Student: The target is a nitrite/sulphite reductase 4Fe-4S domain-containing protein from Solanaceae.

Target sequence: MDNVRNPVGNPLAGIDPEEIVDTRPYTNLLSQFITGNSRVNPAVSNLPRKWNPCVVGSHDLYEHPHINDLAYMPATKDGRFGFNLLVGGFFSAKRCDEAIPLDAWVPADDVVPVCKAILEAFRDLGFRGNRQKCRMMWLIDELGVEGFRTEVEKRMPQKELERASPEELVKKQWERRDYLGDRNWKATALLVFTFQWVVSKQTTWMI

Starting minibinder: SPTSRFAMNVGGRPVRVLIVGAPSTRRQIEEILDTMRRELRHYILSPRELERFLRRIRRELRRLARPGGNHVTIIVEIPLN

Backbone model:
């Protein structure tokens, strides 16, 4: 049985002065929900395949929302902060599809509720007979995006899912073509180098 | 914090770089480059391409450098084959 993978956030959370939102609170809440705080969580205990979530917090898209099963894209709606949702991204030997808009927006407080609703729809309705064709996009193909959206909405606490917001906060700083080029790269390495010379003042005082 | 964002083709791959912060001395810049070289040689296998990339990083660090600069964070994103 496959599991929900660790939520991915902005690797420069709290560091990049141009970050849109600190993703750490949201990835922490998702991680706590997914692990059930070391208790059984029925929403994740019987999934058809592995499932990857991410929360985008910068303009650079280091989180790779296009290849995640669920991506939270920061957006405001009527003065409220929240996220538009992309769904069904993945890479495999058989298929490599970019995530598509669910046409849904959630307030920031509903990050966990909508994750739960999506996972429950995938658990309840996902294909299980062919492991090469059972990632969440195959379910979305079967139901259509609107059909899948309806199944998620039914599982929301309020039985309601707002439509996507046009007020997207991610601005294109780089051409997506520069990141992906004319080729579909399957993976990237992300290296972070941190240097701090606190000692420059301490060295002066020691001299 | 001052920043530099750029993309560069390195060995046929579109490498993205973000630099946040500033160094203050040439020694600090060379320390950064030496550290990066030790790690990046595992990803940029052509020594010529690696040094071309590090020359660009040096140029950006020199542009960002300022009196009192005492921290730098650098992200390098490299597509894998």
């Amino acid at each position: 049985m496959d599991n929900v993978r660790n939520p991915v956030g902005n690797p420069l959370a709290g560091i990049d002065p141009e970050e849109i939102v600190d993703t750490r609170p949201y990835t922490n809440l998702l991680s706590q929900f997914i692990t059930g705080n070391s208790r059984v969580n029925p929403a994740v205990s019987n999934l058809p395949r592995k499932w990857n979530p991410c929360v985008v917090g910068s303009h650079d898209l280091y989180e790779h929302p296009h290849i995640n099963d669920l991506a939270y894209m920061p957006a405001t709606k009527d003065g409220r902060f929240g996220f538009n949702l992309l769904v069904g991204g993945f890479f495999s030997a058989k298929r490599c599809d970019e995530a598509i808009p669910l046409d849904a927006w959630v307030p920031a407080d509903d990050v966990v509720p909508v994750c739960k609703a999506i996972l429950e729809a995938f658990r309840d309705l996902g294909f299980r007979g062919n492991r090469q064709k059972c990632r969440m996009m195959w379910l979305i193909d079967e139901l259509g995006v609107e059909g899948f959206r309806t199944e998620v909405e039914k599982r929301m606490p309020q039985k309601e899912l707002e439509r996507a917001s046009p007020e997207e906060l991610v601005k294109k700083q780089w051409e997506r073509r520069d990141y992906l080029g004319d080729r579909n790269w399957k993976a990237t390495a992300l290296l972070v180098f941190t240097f701090q010379w606190v000692v420059s003042k301490q060295t002066t005082w020691m001299i | 914090s001052p920043t530099s964002r750029f993309a560069m083709n390195v060995g046929g791959r579109p490498v993205r770089v973000l630099i946040v912060g500033a160094p203050s001395t040439r020694r600090q810049i060379e320390e950064i480059l030496d550290t990066m070289r030790r790690e990046l040689r595992h990803y940029i296998l052509s020594p010529r391409e690696l040094e071309r990339f590090l020359r660009r990083i040096r140029r950006e660090l020199r542009r960002l450098a300022r009196p009192g600069g005492n921290h730098v964070t650098i992200i390098v994103e490299i597509p894998l084959n």

Tutor: All structures and outcomes here are computed rather than measured, with changes in binding reflecting how a structure prediction model scores each variant's interface.

Student: What comes of changing the binder's leucine 18 to methionine and isoleucine 78 to phenylalanine?

Tutor: Predicted affinity is about the same, so the starting design remains the reference. In the binder's second strand, Met18 rests against target Leu12 as leucine does. In the third, Phe78 keeps its backbone hydrogen bond to target Ala189 but loses the packing on Leu191.

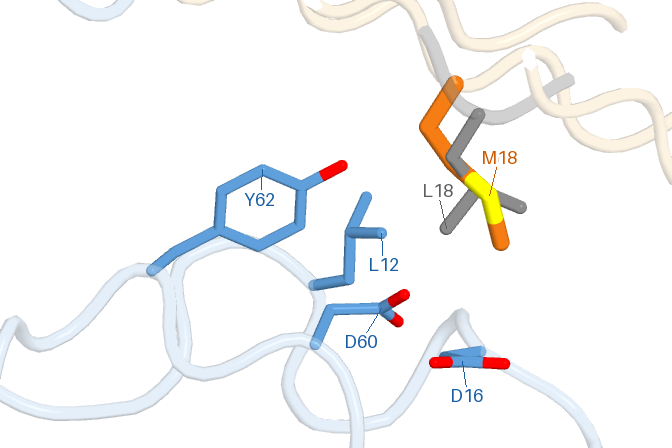
Leucine 18 to methionine near Leu12, Asp16 and Tyr62, with the old side chain gray, the new one orange and target residues blue. These views use one predicted model apiece and draw its polar contacts as dashes; the description keeps to bonds found in a majority of the models.

Student: What about leucine 18 to glutamine with isoleucine 57 to valine?

Tutor: The predicted effect is positive, and this candidate becomes the reference. Gln18 still touches target Leu12, and its amide adds hydrogen bonds to Asp16 and Tyr62, which leucine cannot make. Position 57, in the second helix, has no steady target contact either way. Glutamine is thus the likelier cause, though it is not tested alone.

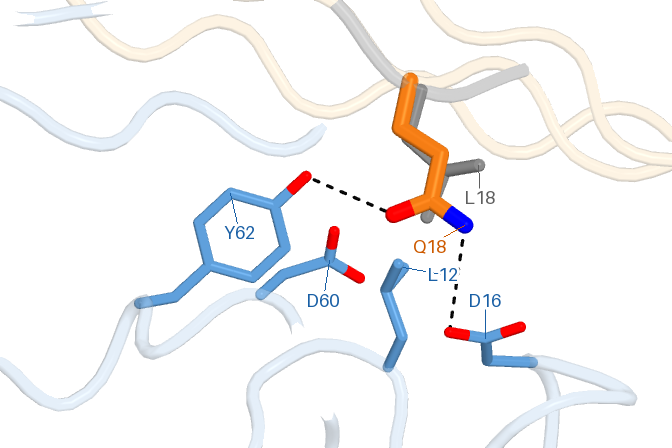
Leucine 18 to glutamine beside target Leu12, Asp16 and Tyr62.

Student: And arginine 5 to threonine with valine 72 to threonine?

Tutor: The pair is predicted to weaken binding, and the model cannot place this candidate confidently. In the reference, first-strand Arg5 forms salt bridges with target Asp16, Glu18 and Asp60, while third-strand Val72 lies against Trp197. Losing the charge or adding a hydroxyl beside that ring could each be costly.

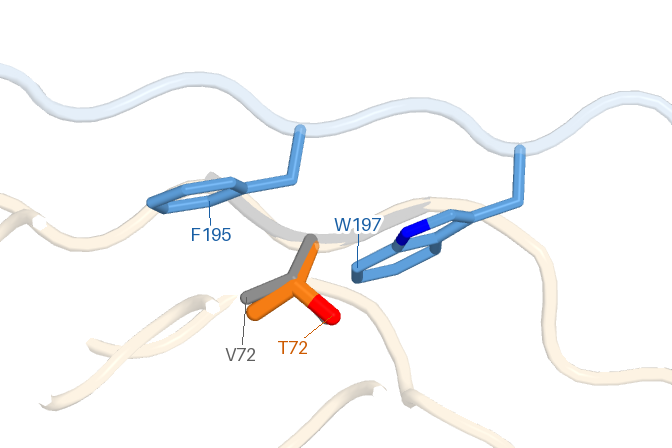
Valine 72 to threonine, overlaid on the reference pose near target Phe195 and Trp197.

Student: How do leucine 40 to glutamate and tyrosine 43 to threonine fare?

Tutor: Predicted affinity is far lower, with no reliable pose. The original first-helix residues cover target Ala189, Leu191 and Phe193. A charge and a short polar side chain probably suit this greasy surface poorly.

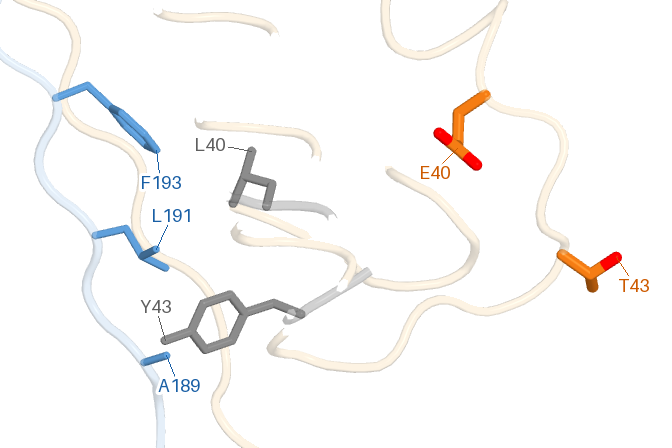
Leucine 40 to glutamate and tyrosine 43 to threonine, overlaid on the reference pose near target Ala189, Leu191 and Phe193.

Student: What does glutamine 28 to methionine do?

Tutor: The predicted effect is neutral, and the reference stands. Both side chains reach target Trp197 from the first helix, so the amide seems dispensable.

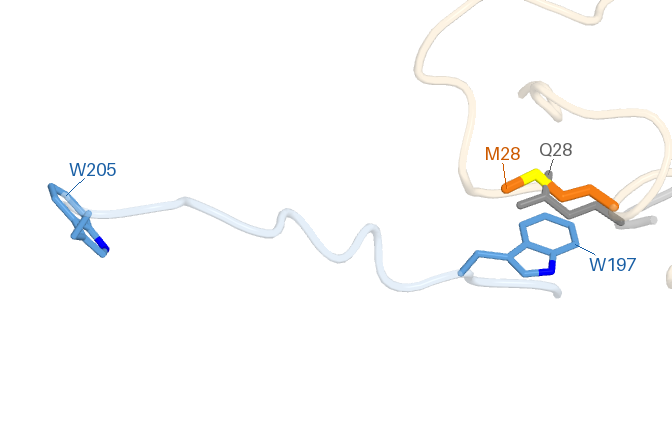
Glutamine 28 to methionine near target Trp197 and Trp205.

Student: Suppose we pair serine 24 to arginine with valine 72 to threonine?

Tutor: That candidate is inferior by the score, and its placement is uncertain. Ser24 sits in a loop without lasting target contact. Both candidates carrying Thr72 lose a dependable pose, which suggests that target Trp197 prefers a nonpolar neighbor, although neither isolates the substitution.

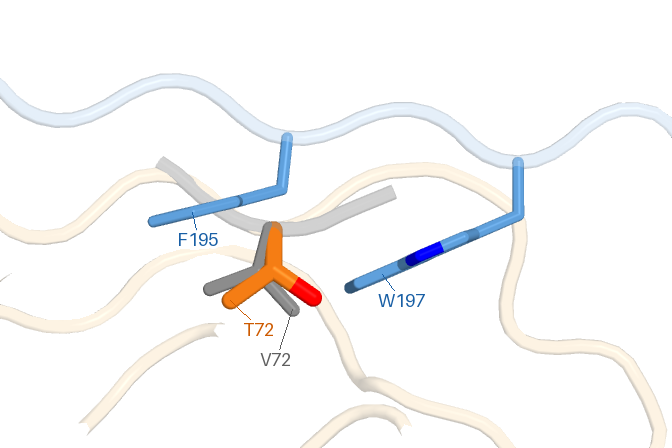
Valine 72 to threonine, superimposed on the reference pose beside target Phe195 and Trp197.

Student: What about phenylalanine 6 to tyrosine and glutamate 31 to alanine?

Tutor: The modelled interface deteriorates. Either ring at first-strand position 6 only grazes target Trp174. In the first helix, alanine gives up Glu31's hydrogen bond to target Trp197, a plausible cause. Binder Leu40 and Val76 also lose touch with target Phe193.

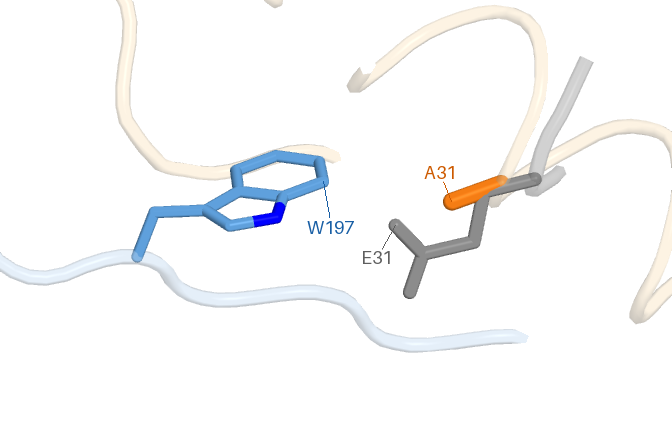
Glutamate 31 to alanine near target Trp197.

Student: And valine 76 to lysine with asparagine 81 to isoleucine?

Tutor: The predicted effect is strongly negative, with no trustworthy pose. In the reference, third-strand Val76 pairs its backbone with target Leu191 and packs against Phe193, whereas terminal Asn81 only brushes Trp185. Burying lysine's charge is the likelier problem.

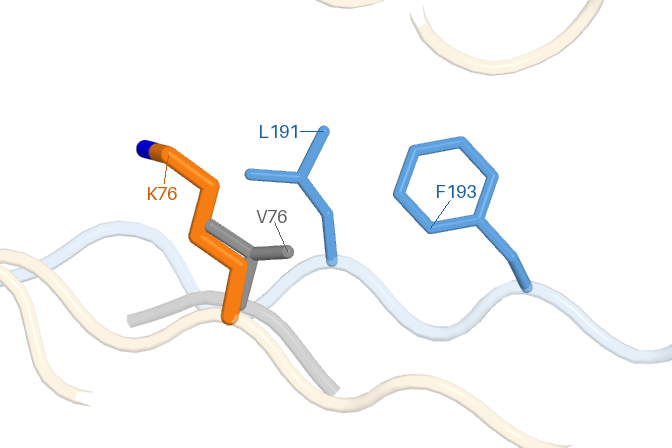
Valine 76 to lysine, overlaid on the reference pose near target Leu191 and Phe193.

Student: How about arginine 66 to tryptophan with valine 76 to phenylalanine?

Tutor: Predicted affinity is lower. Loop position 66 stays clear of the target. Phe76 keeps the backbone bond and contacts both target Leu191 and Phe193, but binder Arg5 loses its salt bridges. The bulkier ring may disturb the fit elsewhere, so extra local packing need not help.

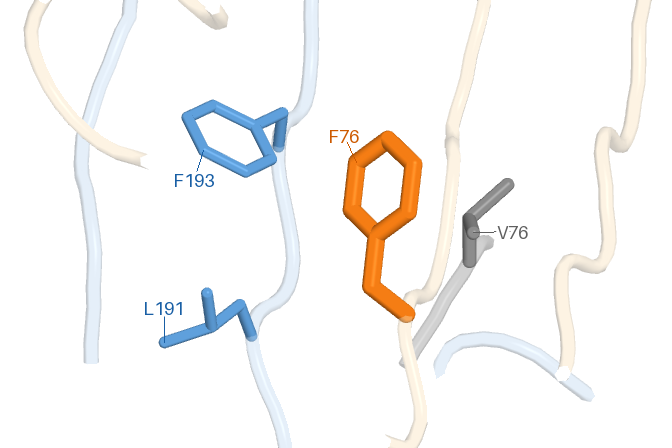
Valine 76 to phenylalanine beside target Leu191 and Phe193.

Student: What follows from arginine 5 to threonine with asparagine 70 to threonine?

Tutor: Binding is predicted to weaken, and the pose shifts. Loop residue Thr70 preserves the backbone bond to target Trp197, but Thr5 forfeits the salt bridges. Binder Arg16 also loses its hold on target Asp60, Tyr62 and Trp174, hinting that Arg5 steadies this region.

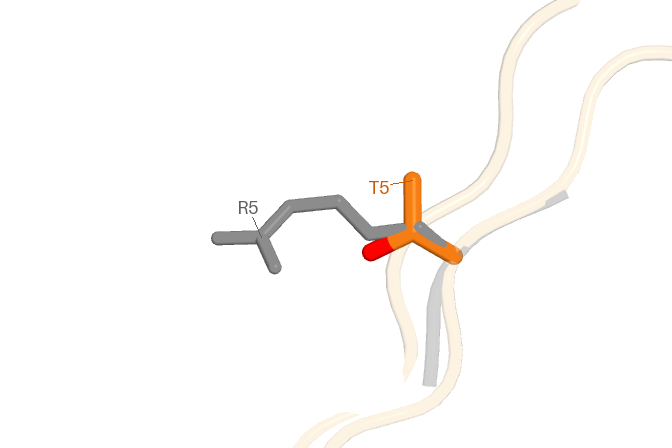
Arginine 5 to threonine, with the old binder laid onto the new pose and no target residue close enough to draw.

Student: What about proline 14 to tryptophan and isoleucine 75 to leucine?

Tutor: The modelled interface improves greatly, making this the reference. Third-strand Leu75 meets the same target residues as isoleucine: Pro11, Leu12, Tyr62, Leu190 and Val192. Second-strand Trp14 loses proline's packing on target Tyr179, Leu180 and Trp185, and just skims Asp178. These contacts do not explain the gain, and neither substitution can be credited alone.

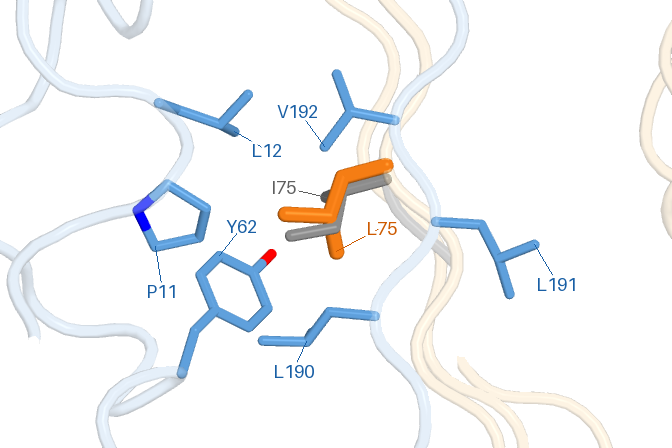
Isoleucine 75 to leucine among target Pro11, Leu12, Tyr62, Leu190 and Val192.

Student: And arginine 16 to methionine?

Tutor: It is far inferior by the score. From the second strand, Arg16 donates a hydrogen bond to target Asp60's backbone and lies against Tyr62 and Trp174. Methionine loses all this and only grazes Arg176, so length without the guanidinium group seems insufficient.

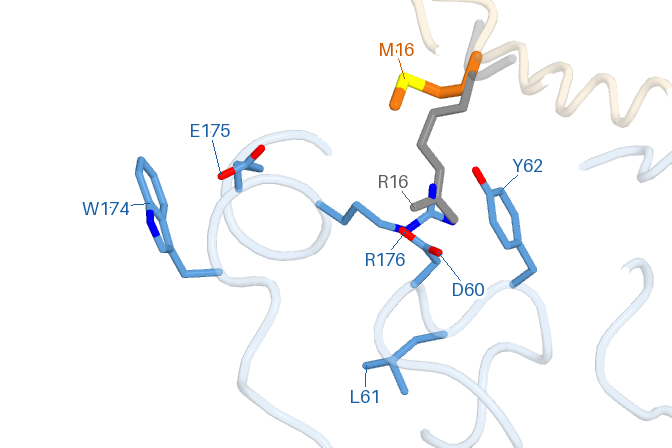
Arginine 16 to methionine near target Asp60, Tyr62, Trp174 and Arg176.

Student: What happens with leucine 75 to valine and glutamate 77 to valine?

Tutor: The modelled interface deteriorates sharply. The shorter Val75 no longer reaches target Val192. Further along the strand, Val77 touches target Tyr62 but loses glutamate's hydrogen bond to His64 and its contact with Thr188. Either substitution could be responsible.

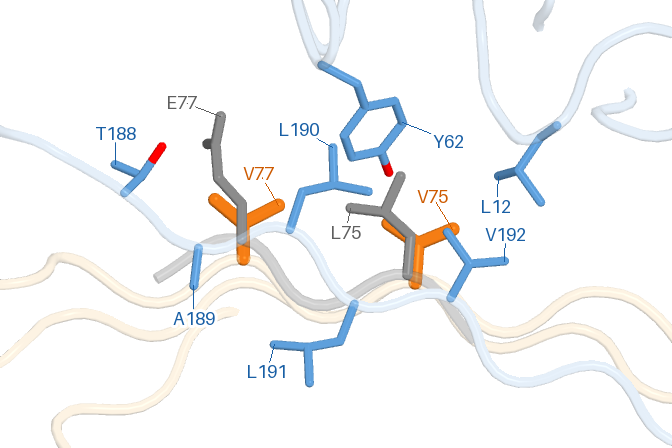
Leucine 75 to valine and glutamate 77 to valine near target Tyr62, Thr188, Leu190 and Val192.

Student: How does arginine 5 to tyrosine fare?

Tutor: Predicted affinity is much lower. Tyrosine cannot form salt bridges with the target's acidic cluster and scarcely reaches Tyr62. Binder Arg16 and Gln18 lose hydrogen bonds too. This lone substitution supports the idea that Arg5's charge anchors a wider polar network.

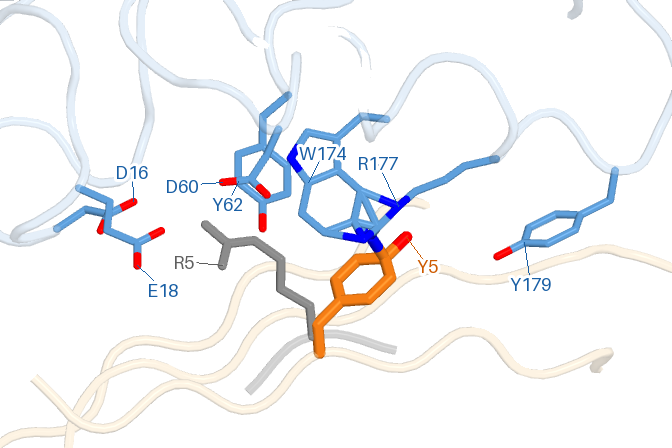
Arginine 5 to tyrosine near target Asp16, Glu18, Asp60 and Tyr62.

Student: What about valine 72 to leucine?

Tutor: It is predicted to strengthen binding and becomes the reference. Leu72 keeps the backbone bond to target Phe195 and the Trp197 contact, and now packs against Phe195 too. Its longer nonpolar side chain probably fills the space by these rings better.

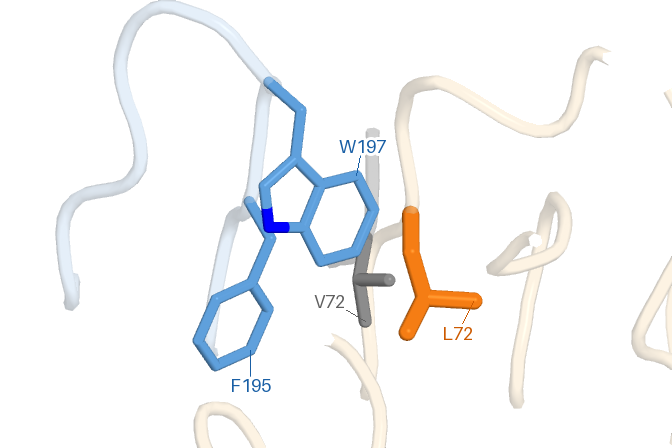
Valine 72 to leucine beside target Phe195 and Trp197.

Student: And the binder's arginine 62 to tyrosine with leucine 72 to valine?

Tutor: Predicted affinity hardly moves, so the reference stays. Val72 gives up the packing on target Phe195, while the new second-helix tyrosine reaches target Met206 and Ile207, where arginine has no stable contact. The two effects may cancel.

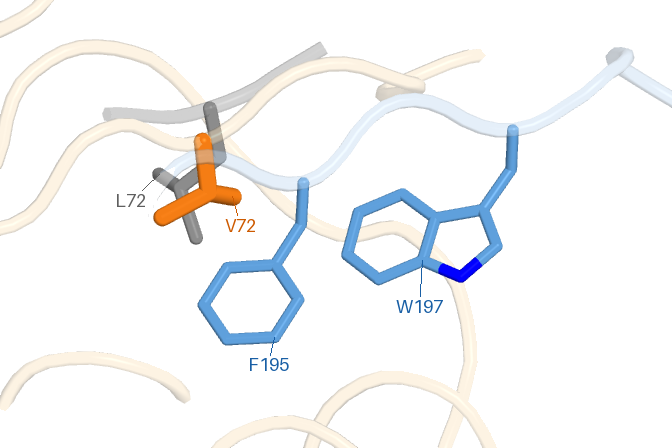
Leucine 72 to valine beside target Phe195 and Trp197.

Student: What does leucine 45 to arginine do?

Tutor: The predicted effect is neutral, and it is not kept. Neither side chain at this loop position engages the target steadily, which may explain the tolerance for charge.

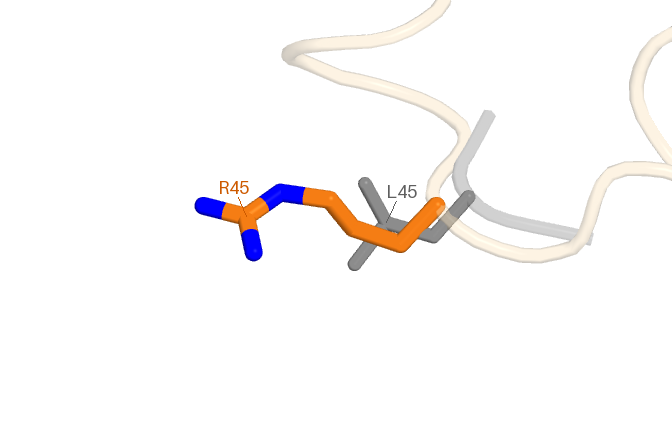
Leucine 45 to arginine, with no target residue near enough to draw.

Student: And isoleucine 32 to valine?

Tutor: It is about level by the score, leaving the reference unchanged. Valine still reaches target Phe195 and Trp197 from the first helix, so the extra methyl group appears unnecessary.

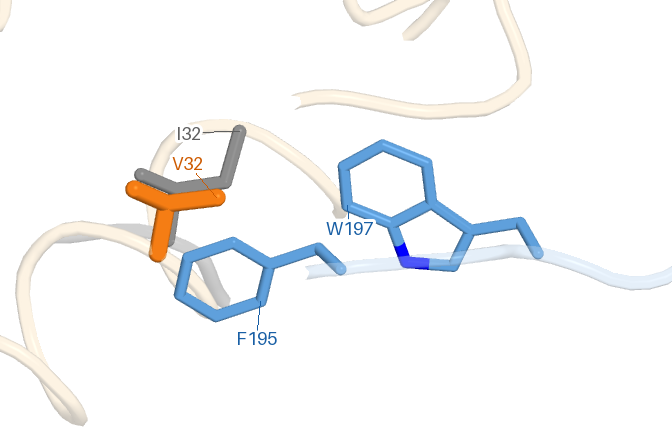
Isoleucine 32 to valine near target Phe195 and Trp197.

Student: Which design is best overall?

Tutor: The one carrying Trp14, Gln18, Val57, Leu72 and Leu75. It is far superior to the start by the score, with a confidently modelled interface.

Its sequence is: SPTSRFAMNVGGRWVRVQIVGAPSTRRQIEEILDTMRRELRHYILSPRELERFLRRVRRELRRLARPGGNHLTILVEIPLN

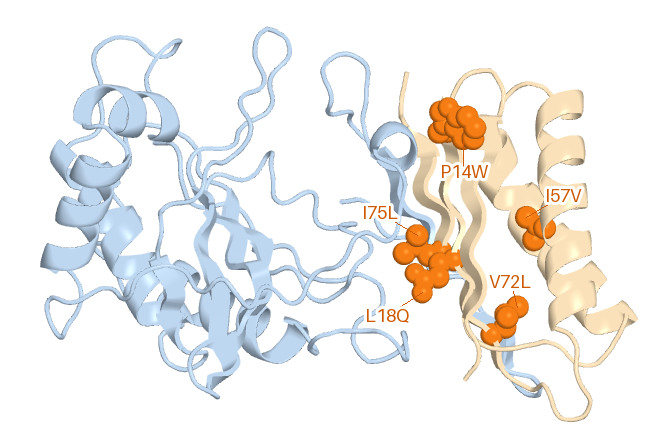
The final complex, with the target pale blue, the binder pale orange and side chains differing from the start as orange spheres.

Student: So what does this target want from a binder?

Tutor: The predictions favor a strand whose backbone pairs with the target from Ala187 to Trp197, supported by nonpolar side chains: leucine at binder positions 72 and 75, compact valine at 76, and Leu40 and Tyr43 on the helix.

They also favor a polar network, with binder Arg5 facing the target's acidic cluster, Arg16 bonding to Asp60's backbone, and Gln18 reaching Asp16 and Tyr62. Binder Glu31 and Glu77 seem worth keeping for their hydrogen bonds, though the evidence there comes from paired substitutions. Trp14 accompanies the large predicted gain, but its role is unclear.

Binder positions 28, 32 and 45 tolerate the substitutions tried. The predictions argue against replacing Arg5 or Arg16 and, more tentatively, against bulk at 76 or polar and charged side chains at 40, 72 and 76.